# Side-chain replacements in a minibinder against type 1 pilin

A proline sits on a strand of the major type 1 fimbrial subunit (pilin), offering a partner a rigid, nonpolar ring to lean on. Our starting design, a 66-residue helical minibinder, covers that ring and reaches into the nearby loops. All structures and binding outcomes here come from computation, and none has been measured.

Target sequence: MKKLNIAFAATTLALILGQQAYAADGTITFNGEVTDVTCTVSAGTGADTTIKLPTVAVSAFGSLANTTAGATPFAISLTGCASTAGALAQPKSVAVYFEPGSNVNANGRLNNTVTTGGATNVDIALYQASANTTPLVLGKIPSAGYSTISSTAPATTMNFLAKYYSTDVAVTSGLVSSNVTYSIVYP

Starting binder: QPPPAPRSDNAIEYYSALDDEGRARASQLLDRMIARGELSGPGYNQTYNRAMREAYRQYMREKRRR

Structure prediction before any mutation:
């Protein structure tokens, strides 16, 4: 019996299918970019701004969890985008990264920071205006919703919505306030 | 006293030019449009800007009648 292992050939076939001979077990690829692009950032009157949410009735949530009300437009604008060498040599993708912080909860929404006199069972969800039914996961590097800047268009406006978001069937009345820090990323 | 006129023809400027009552109405309009799928697909930004412009104009007409 010289065919030492046709049965072992099944094992060998599994090894052949899954291996590069004695090189490595696998590959981890790291992709990224170091960029010299800068822009002037504005979220209204400046890089810092306050967005005034409307007053909504508790009944706007219909006694349902995972329901939204009070959609409120805001935007983050970039102007004067350039590289250190001057005009942009290539078009660049840009996005807003809403950073993790003490007010960003495990669901990627903003907690109400008002304790005494604050509404309960409600937080704030953020949306891209173009994807206004799918909440952003705050604290996560964006994988979609990119805008483009270029030498002929060294500016862009990225449109968002803020909404009250019910976390329980029994939203209680009160004040709502929160905040989030953001940065511009070049995905 | 009427809200200041918007500085440019976009949704953010129209919304920002409203007072508290006007913003609540504009937000209710946005909530309804979102629920009806009227702010989706190509051209969403034009629809969005138009909606906020009409909300501003309607509110200003109603406020003038008071």
């Amino acid at each position: 019996m010289k065919k030492l292992n046709i049965a072992f050939a099944a094992t060998t076939l599994a090894l052949i299918l899954g291996q590069q001979a004695y090189a490595a077990d696998g590959t981890i690829t790291f992709n990224g970019e170091v960029t010299d692009v800068t822009c002037t950032v504005s979220a209204g009157t400046g890089a810092d701004t306050t967005i005034k949410l409307p007053t909504v009735a508790v009944s706007a949530f219909g006694s349902l969890a995972n329901t939204t009300a009070g959609a409120t437009p805001f935007a983050i604008s970039l102007t004067g985008c350039a590289s250190t060498a001057g005009a942009l040599a290539q078009p660049k993708s840009v996005a807003v990264y809403f950073e993790p912080g003490s007010n960003v909860n495990a669901n990627g929404r903003l907690n109400n920071t008002v304790t005494t006199g604050g509404a309960t069972n409600v937080d704030i969800a953020l949306y891209q205006a173009s994807a206004n039914t799918t909440p952003l996961v705050l604290g996560k590097i964006p994988s979609a919703g990119y805008s483009t800047i270029s030498s002929t268009a060294p500016a862009t406006t990225m449109n968002f919505l803020a909404k009250y978001y019910s976390t329980d069937v029994a939203v209680t009345s009160g004040l709502v306030s929160s905040n989030v820090t953001y940065s511009i990323v070049y995905p | 006293q009427p809200p200041p006129a918007p500085r440019s023809d976009n949704a953010i400027e129209y919304y920002s030019a409203l007072d508290d009552e006007g913003r609540a109405r504009a937000s209710q309009l946005l909530d309804r449009m979102i629920a009806r799928g009227e702010l989706s697909g190509p051209g969403y930004n034009q629809t969005y800007n138009r909606a906020m412009r009409e909300a501003y104009r309607q509110y200003m007409r109603e406020k003038r009648r008071r």

The proline is target P73. Each design below is compared with its parent, the best binder so far, and every replacement is made in the binder.

1. What does P2->R do near the start of the chain? P2 lies in a loop with no lasting target contact. The design ranks about the same, so the parent stays. Arginine finds no steady partner either, which probably explains the indifference.

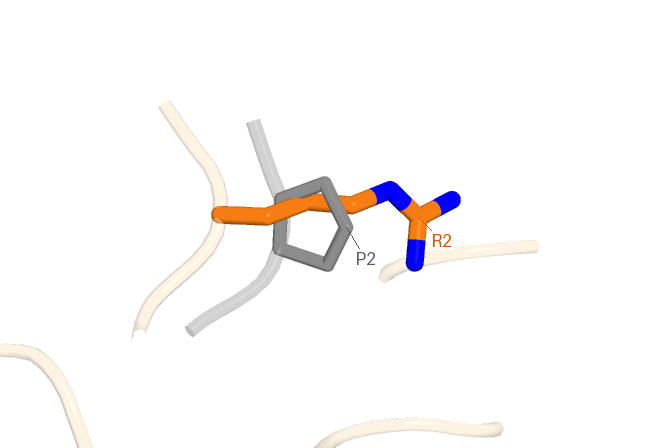
P2->R, with the old side chain in gray and the new one in orange; target residues, blue in other close-ups, are too distant to appear. Throughout, dashed lines are the polar contacts of just the one model drawn; only those that persist from model to model count as bonds in the text.

2. How does N45->E fare in helix 3? The asparagine only grazes target N159. This design is predicted to bind better and becomes the parent. E45 hydrogen-bonds to N159, and binder Y48 now rests against that residue too. The longer side chain may reach the target's amide more comfortably.

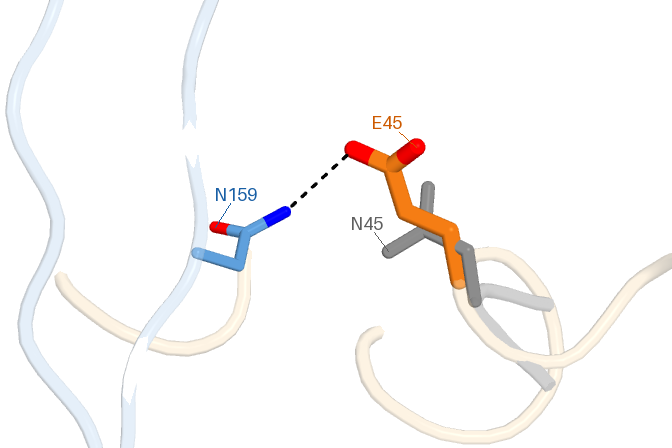
N45->E beside target N159.

3. What happens with S27->L + D31->V in helix 2? Both original residues hydrogen-bond to the backbone of target G70 and A71; S27 also touches target P54 and G70, and D31 touches target A69. Predicted affinity is far lower, and the pair is dropped. No reliable bound arrangement emerges. Neither new side chain can hydrogen-bond, a plausible cause, though this design cannot separate their effects.

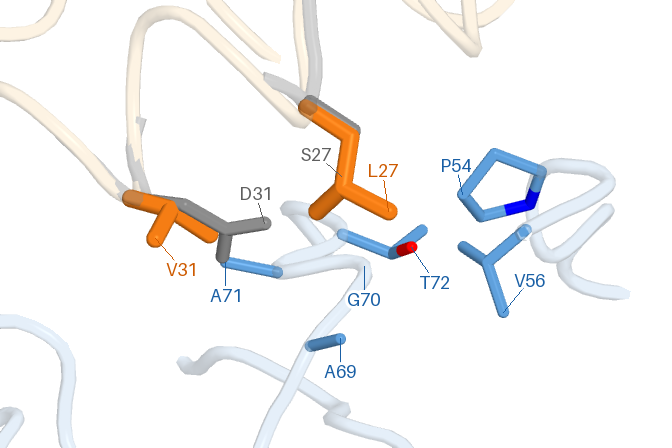
S27->L + D31->V laid onto the parent's pose, with target P54, V56 and A69 through T72.

4. What comes of R7->G + I12->P? R7, in a loop, brushes target G44, while I12 in helix 1 lies against target P73, F74 and A75. The design ranks far higher, and both replacements carry forward. G7 has no steady contact and P12 keeps the isoleucine's partners, so contacts do not explain the gain. Backbone shape may be involved, but neither replacement can take the credit alone.

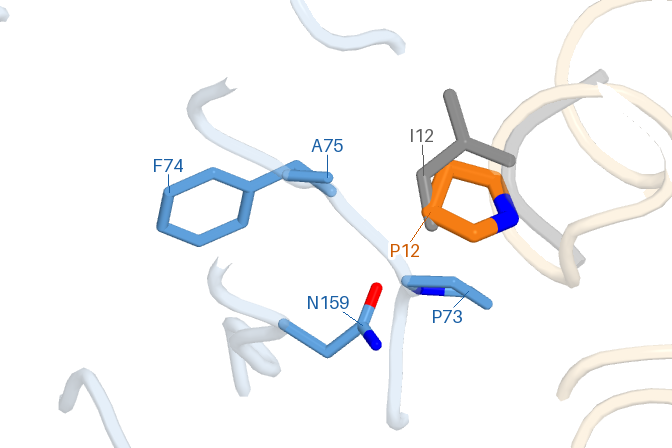
I12->P with target P73, F74, A75 and N159.

5. How does the interface respond to L30->H? This helix 2 leucine nestles against target A71 and P73. The predicted effect is strongly negative, and leucine stays. The variant cannot be placed on the target with confidence. A polar ring is probably a poor match for this nonpolar patch.

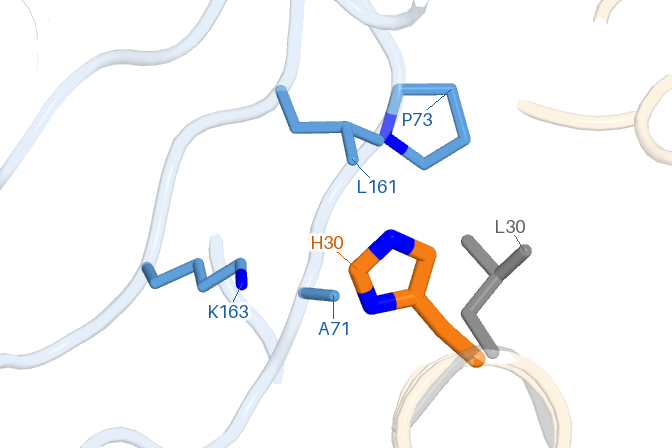
L30->H laid onto the parent's pose, with target A71, P73, L161 and K163.

6. What about I34->K, one turn further along? I34 leans on N132 in a target loop. The replacement is expected to hurt badly and is not kept. There is no dependable complex to inspect, but a positive charge may be costly in a packed spot near target K163.

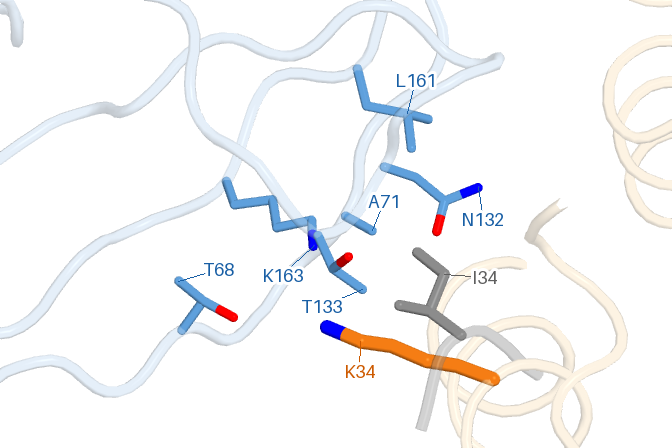
I34->K laid onto the parent's pose, with target residues including N132, T133, L161 and K163.

7. Does R23->Q change anything? R23, in helix 2, lies against target K52, bringing like charges together. The design ranks far lower, so arginine remains. Q23 hydrogen-bonds to the backbone of target T55, and the binder sits differently. Despite the apparent repulsion, arginine's long side chain may help hold the parent's orientation.

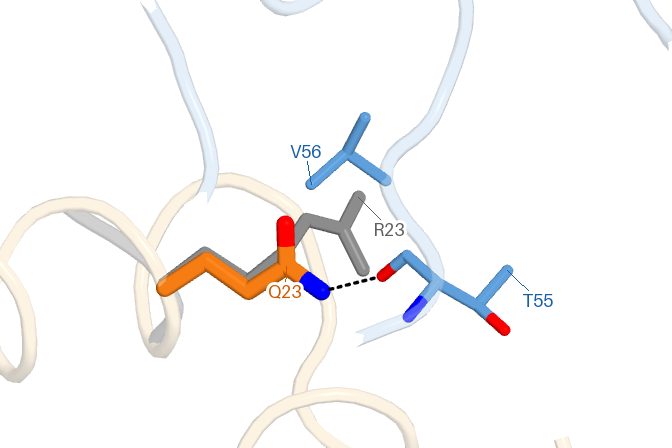
R23->Q with target T55 and V56, the parent laid onto the new pose.

8. Where does E45->N + M52->L land? Both sit in helix 3, where E45 hydrogen-bonds to target N159 and M52 just reaches target P73. The pair is predicted to bind much worse and is set aside. N45 still makes the hydrogen bond and L52 settles against P73, so the contacts offer no clear explanation. Design 2 suggests that losing glutamate contributes, but the leucine's share is unknown.

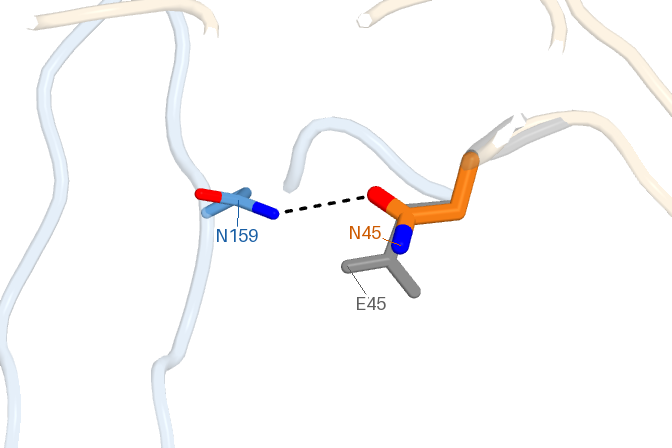
E45->N beside target N159.

9. What does S27->L do by itself? The serine fits against target P54 and G70 and hydrogen-bonds to the backbone of target G70 and A71. Predicted affinity is much lower, and the parent stands. As in design 3, no trustworthy pose is found, so this replacement is damaging even without D31->V. Leucine probably crowds the loop while giving up the hydroxyl that bonds to it.

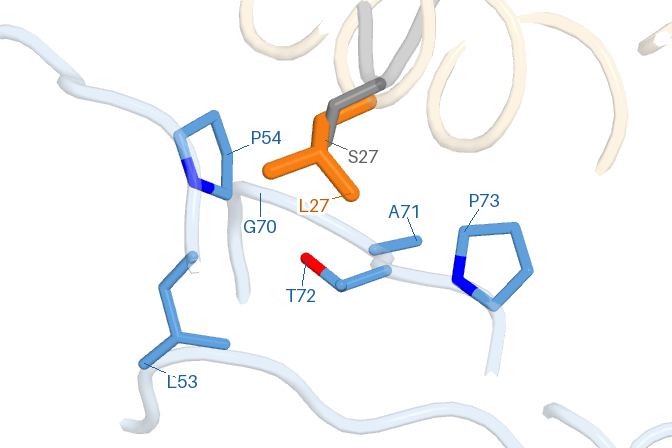
S27->L laid onto the parent's pose, with target L53, P54 and G70 through P73.

10. How does Y48->M compare? This helix 3 tyrosine spreads across target P73, A129, N159 and L161. The predicted effect is positive, making this the new parent. Of those partners, M48 keeps only N159, so added contact is not the reason. A slimmer, flexible side chain may let the helix sit with less strain.

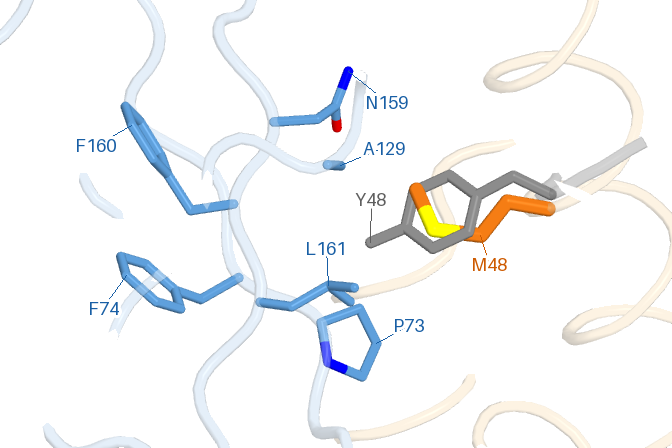
Y48->M with target P73, F74, A129, N159, F160 and L161.

11. What follows from Y44->W? Y44, also in helix 3, rests on target A129 and S130. Predicted affinity is essentially unchanged, and tyrosine stays. Tryptophan keeps those partners and adds target N159, while binder M48 loses its contact with N159. The gain and loss may cancel.

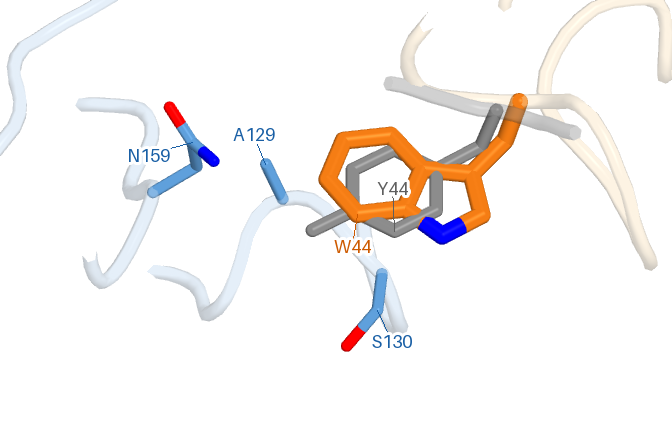
Y44->W with target A129, S130 and N159.

12. What is the effect of L30->F + E45->Y? L30 touches target A71 and P73, and E45 hydrogen-bonds to target N159. This design ranks far lower and is discarded. F30 retains P73 but loses A71, and Y45 lies against N159 without the hydrogen bond. Either loss could matter, as both positions have been sensitive before.

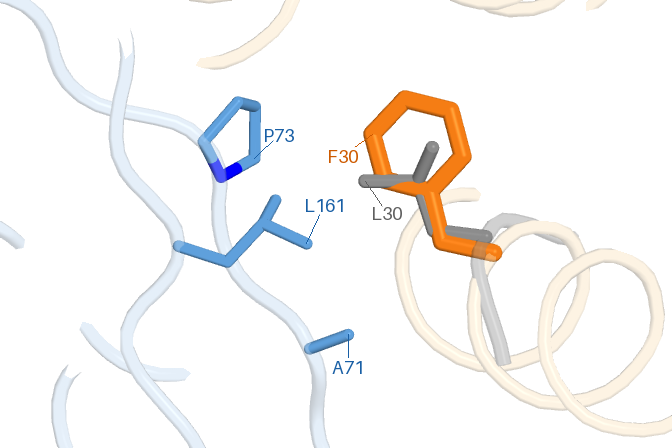
L30->F with target A71, P73 and L161.

13. And Y44->L? The parent's tyrosine covers target A129 and S130. The ranking hardly moves, and the parent is retained. Leucine reaches the same residues. Together with design 11, this suggests that various sizeable side chains can cover the loop, aromatic or not.

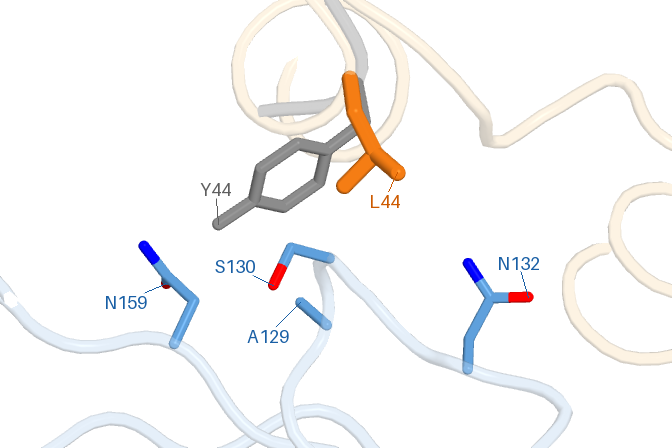
Y44->L with target A129, S130, N132 and N159.

14. Does G7->N matter? This loop glycine has no persistent target contact. The predicted effect is neutral, so glycine stays. N7 also finds no steady partner, and binder M48 loses its contact with target N159 at no evident cost. Glycine's particular flexibility therefore seems unnecessary here.

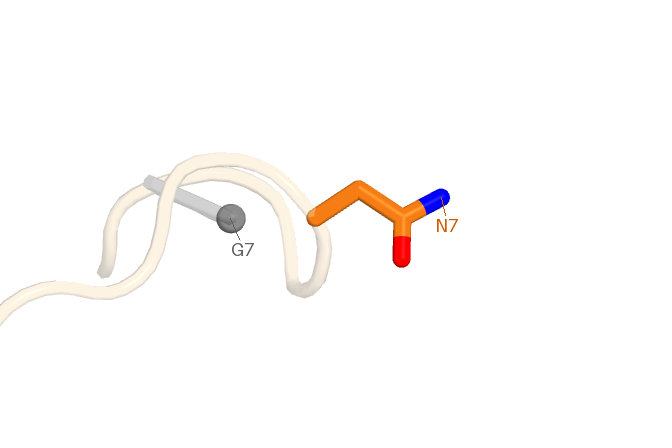
G7->N, the parent laid onto the new pose, with no target residue near enough to draw.

15. How does A11->M + I34->H turn out? A11 in helix 1 touches target P73, and I34 touches target N132. The design is predicted to bind far worse and is not carried forward. M11 adds target N159, while H34 trades N132 for target Y127, T133, L161 and K163, hydrogen-bonding to the last. Binder Y15 gains a hydrogen bond to target T72, and binder D31 gains contact with target A71 and a salt bridge to K163. However, binder L39 loses its backbone hydrogen bond to N132. Releasing N132 may outweigh all the additions, though neither replacement is tested alone.

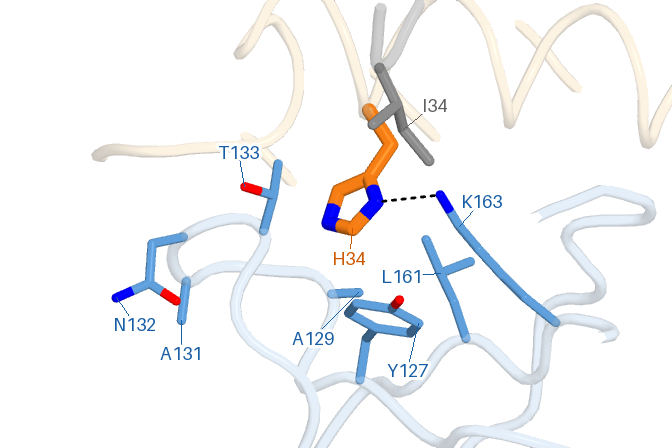
I34->H with target residues including Y127, N132, T133, L161 and K163.

16. What does L39->N bring? This loop leucine hydrogen-bonds through its backbone to target N132. The design ranks lower, and leucine is kept. The bond survives and binder D31 gains contact with target G70, so the contacts leave the drop unexplained. Leucine may help support the binder's own loop.

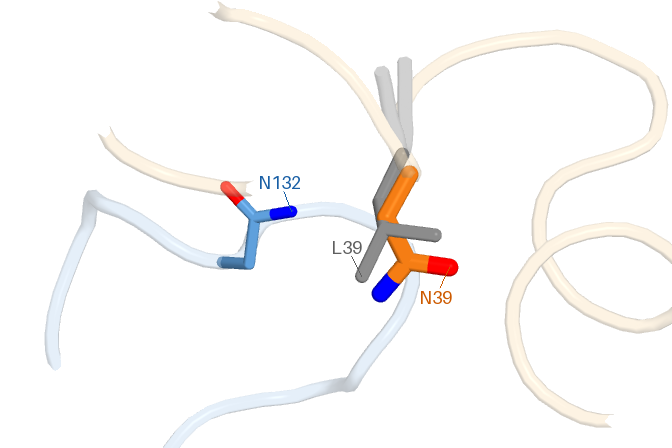
L39->N beside target N132.

The best overall is design 10, which carries R7->G + I12->P + N45->E + Y48->M and is predicted to bind far better than the start, with a confidently modelled interface.

Final binder: QPPPAPGSDNAPEYYSALDDEGRARASQLLDRMIARGELSGPGYEQTMNRAMREAYRQYMREKRRR

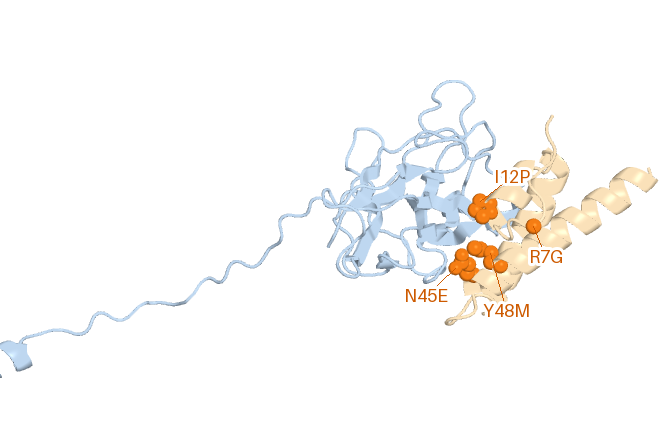
The final complex, with the target in pale blue, the binder in pale orange and side chains that differ from the start as orange spheres.

So what does this pilin want from a binder? The predictions favor a closely fitted helix 2. That means a small hydrogen-bonding residue at binder position 27, working alongside D31 on the backbone of target G70 and A71, and aliphatic residues at 30 and 34 against target P73 and N132, respectively. They also favor keeping binder R23, despite the neighboring positive charge, and L39 in the following loop.

On either side, binder A11, P12 and Y15 gather around target P73, although P12 is only tested together with G7. Facing target N159, the predictions prefer glutamate at binder position 45 and methionine over tyrosine at 48. Position 44 accepts tyrosine, tryptophan or leucine, and loop positions 2 and 7 make no steady contact.

The changes to avoid are nonpolar bulk at 27, polar or charged side chains at 30 and 34, and glutamine at 23. Extra contacts alone are a poor guide: the predictions favor designs that preserve the fit around target G70, A71, P73 and N132.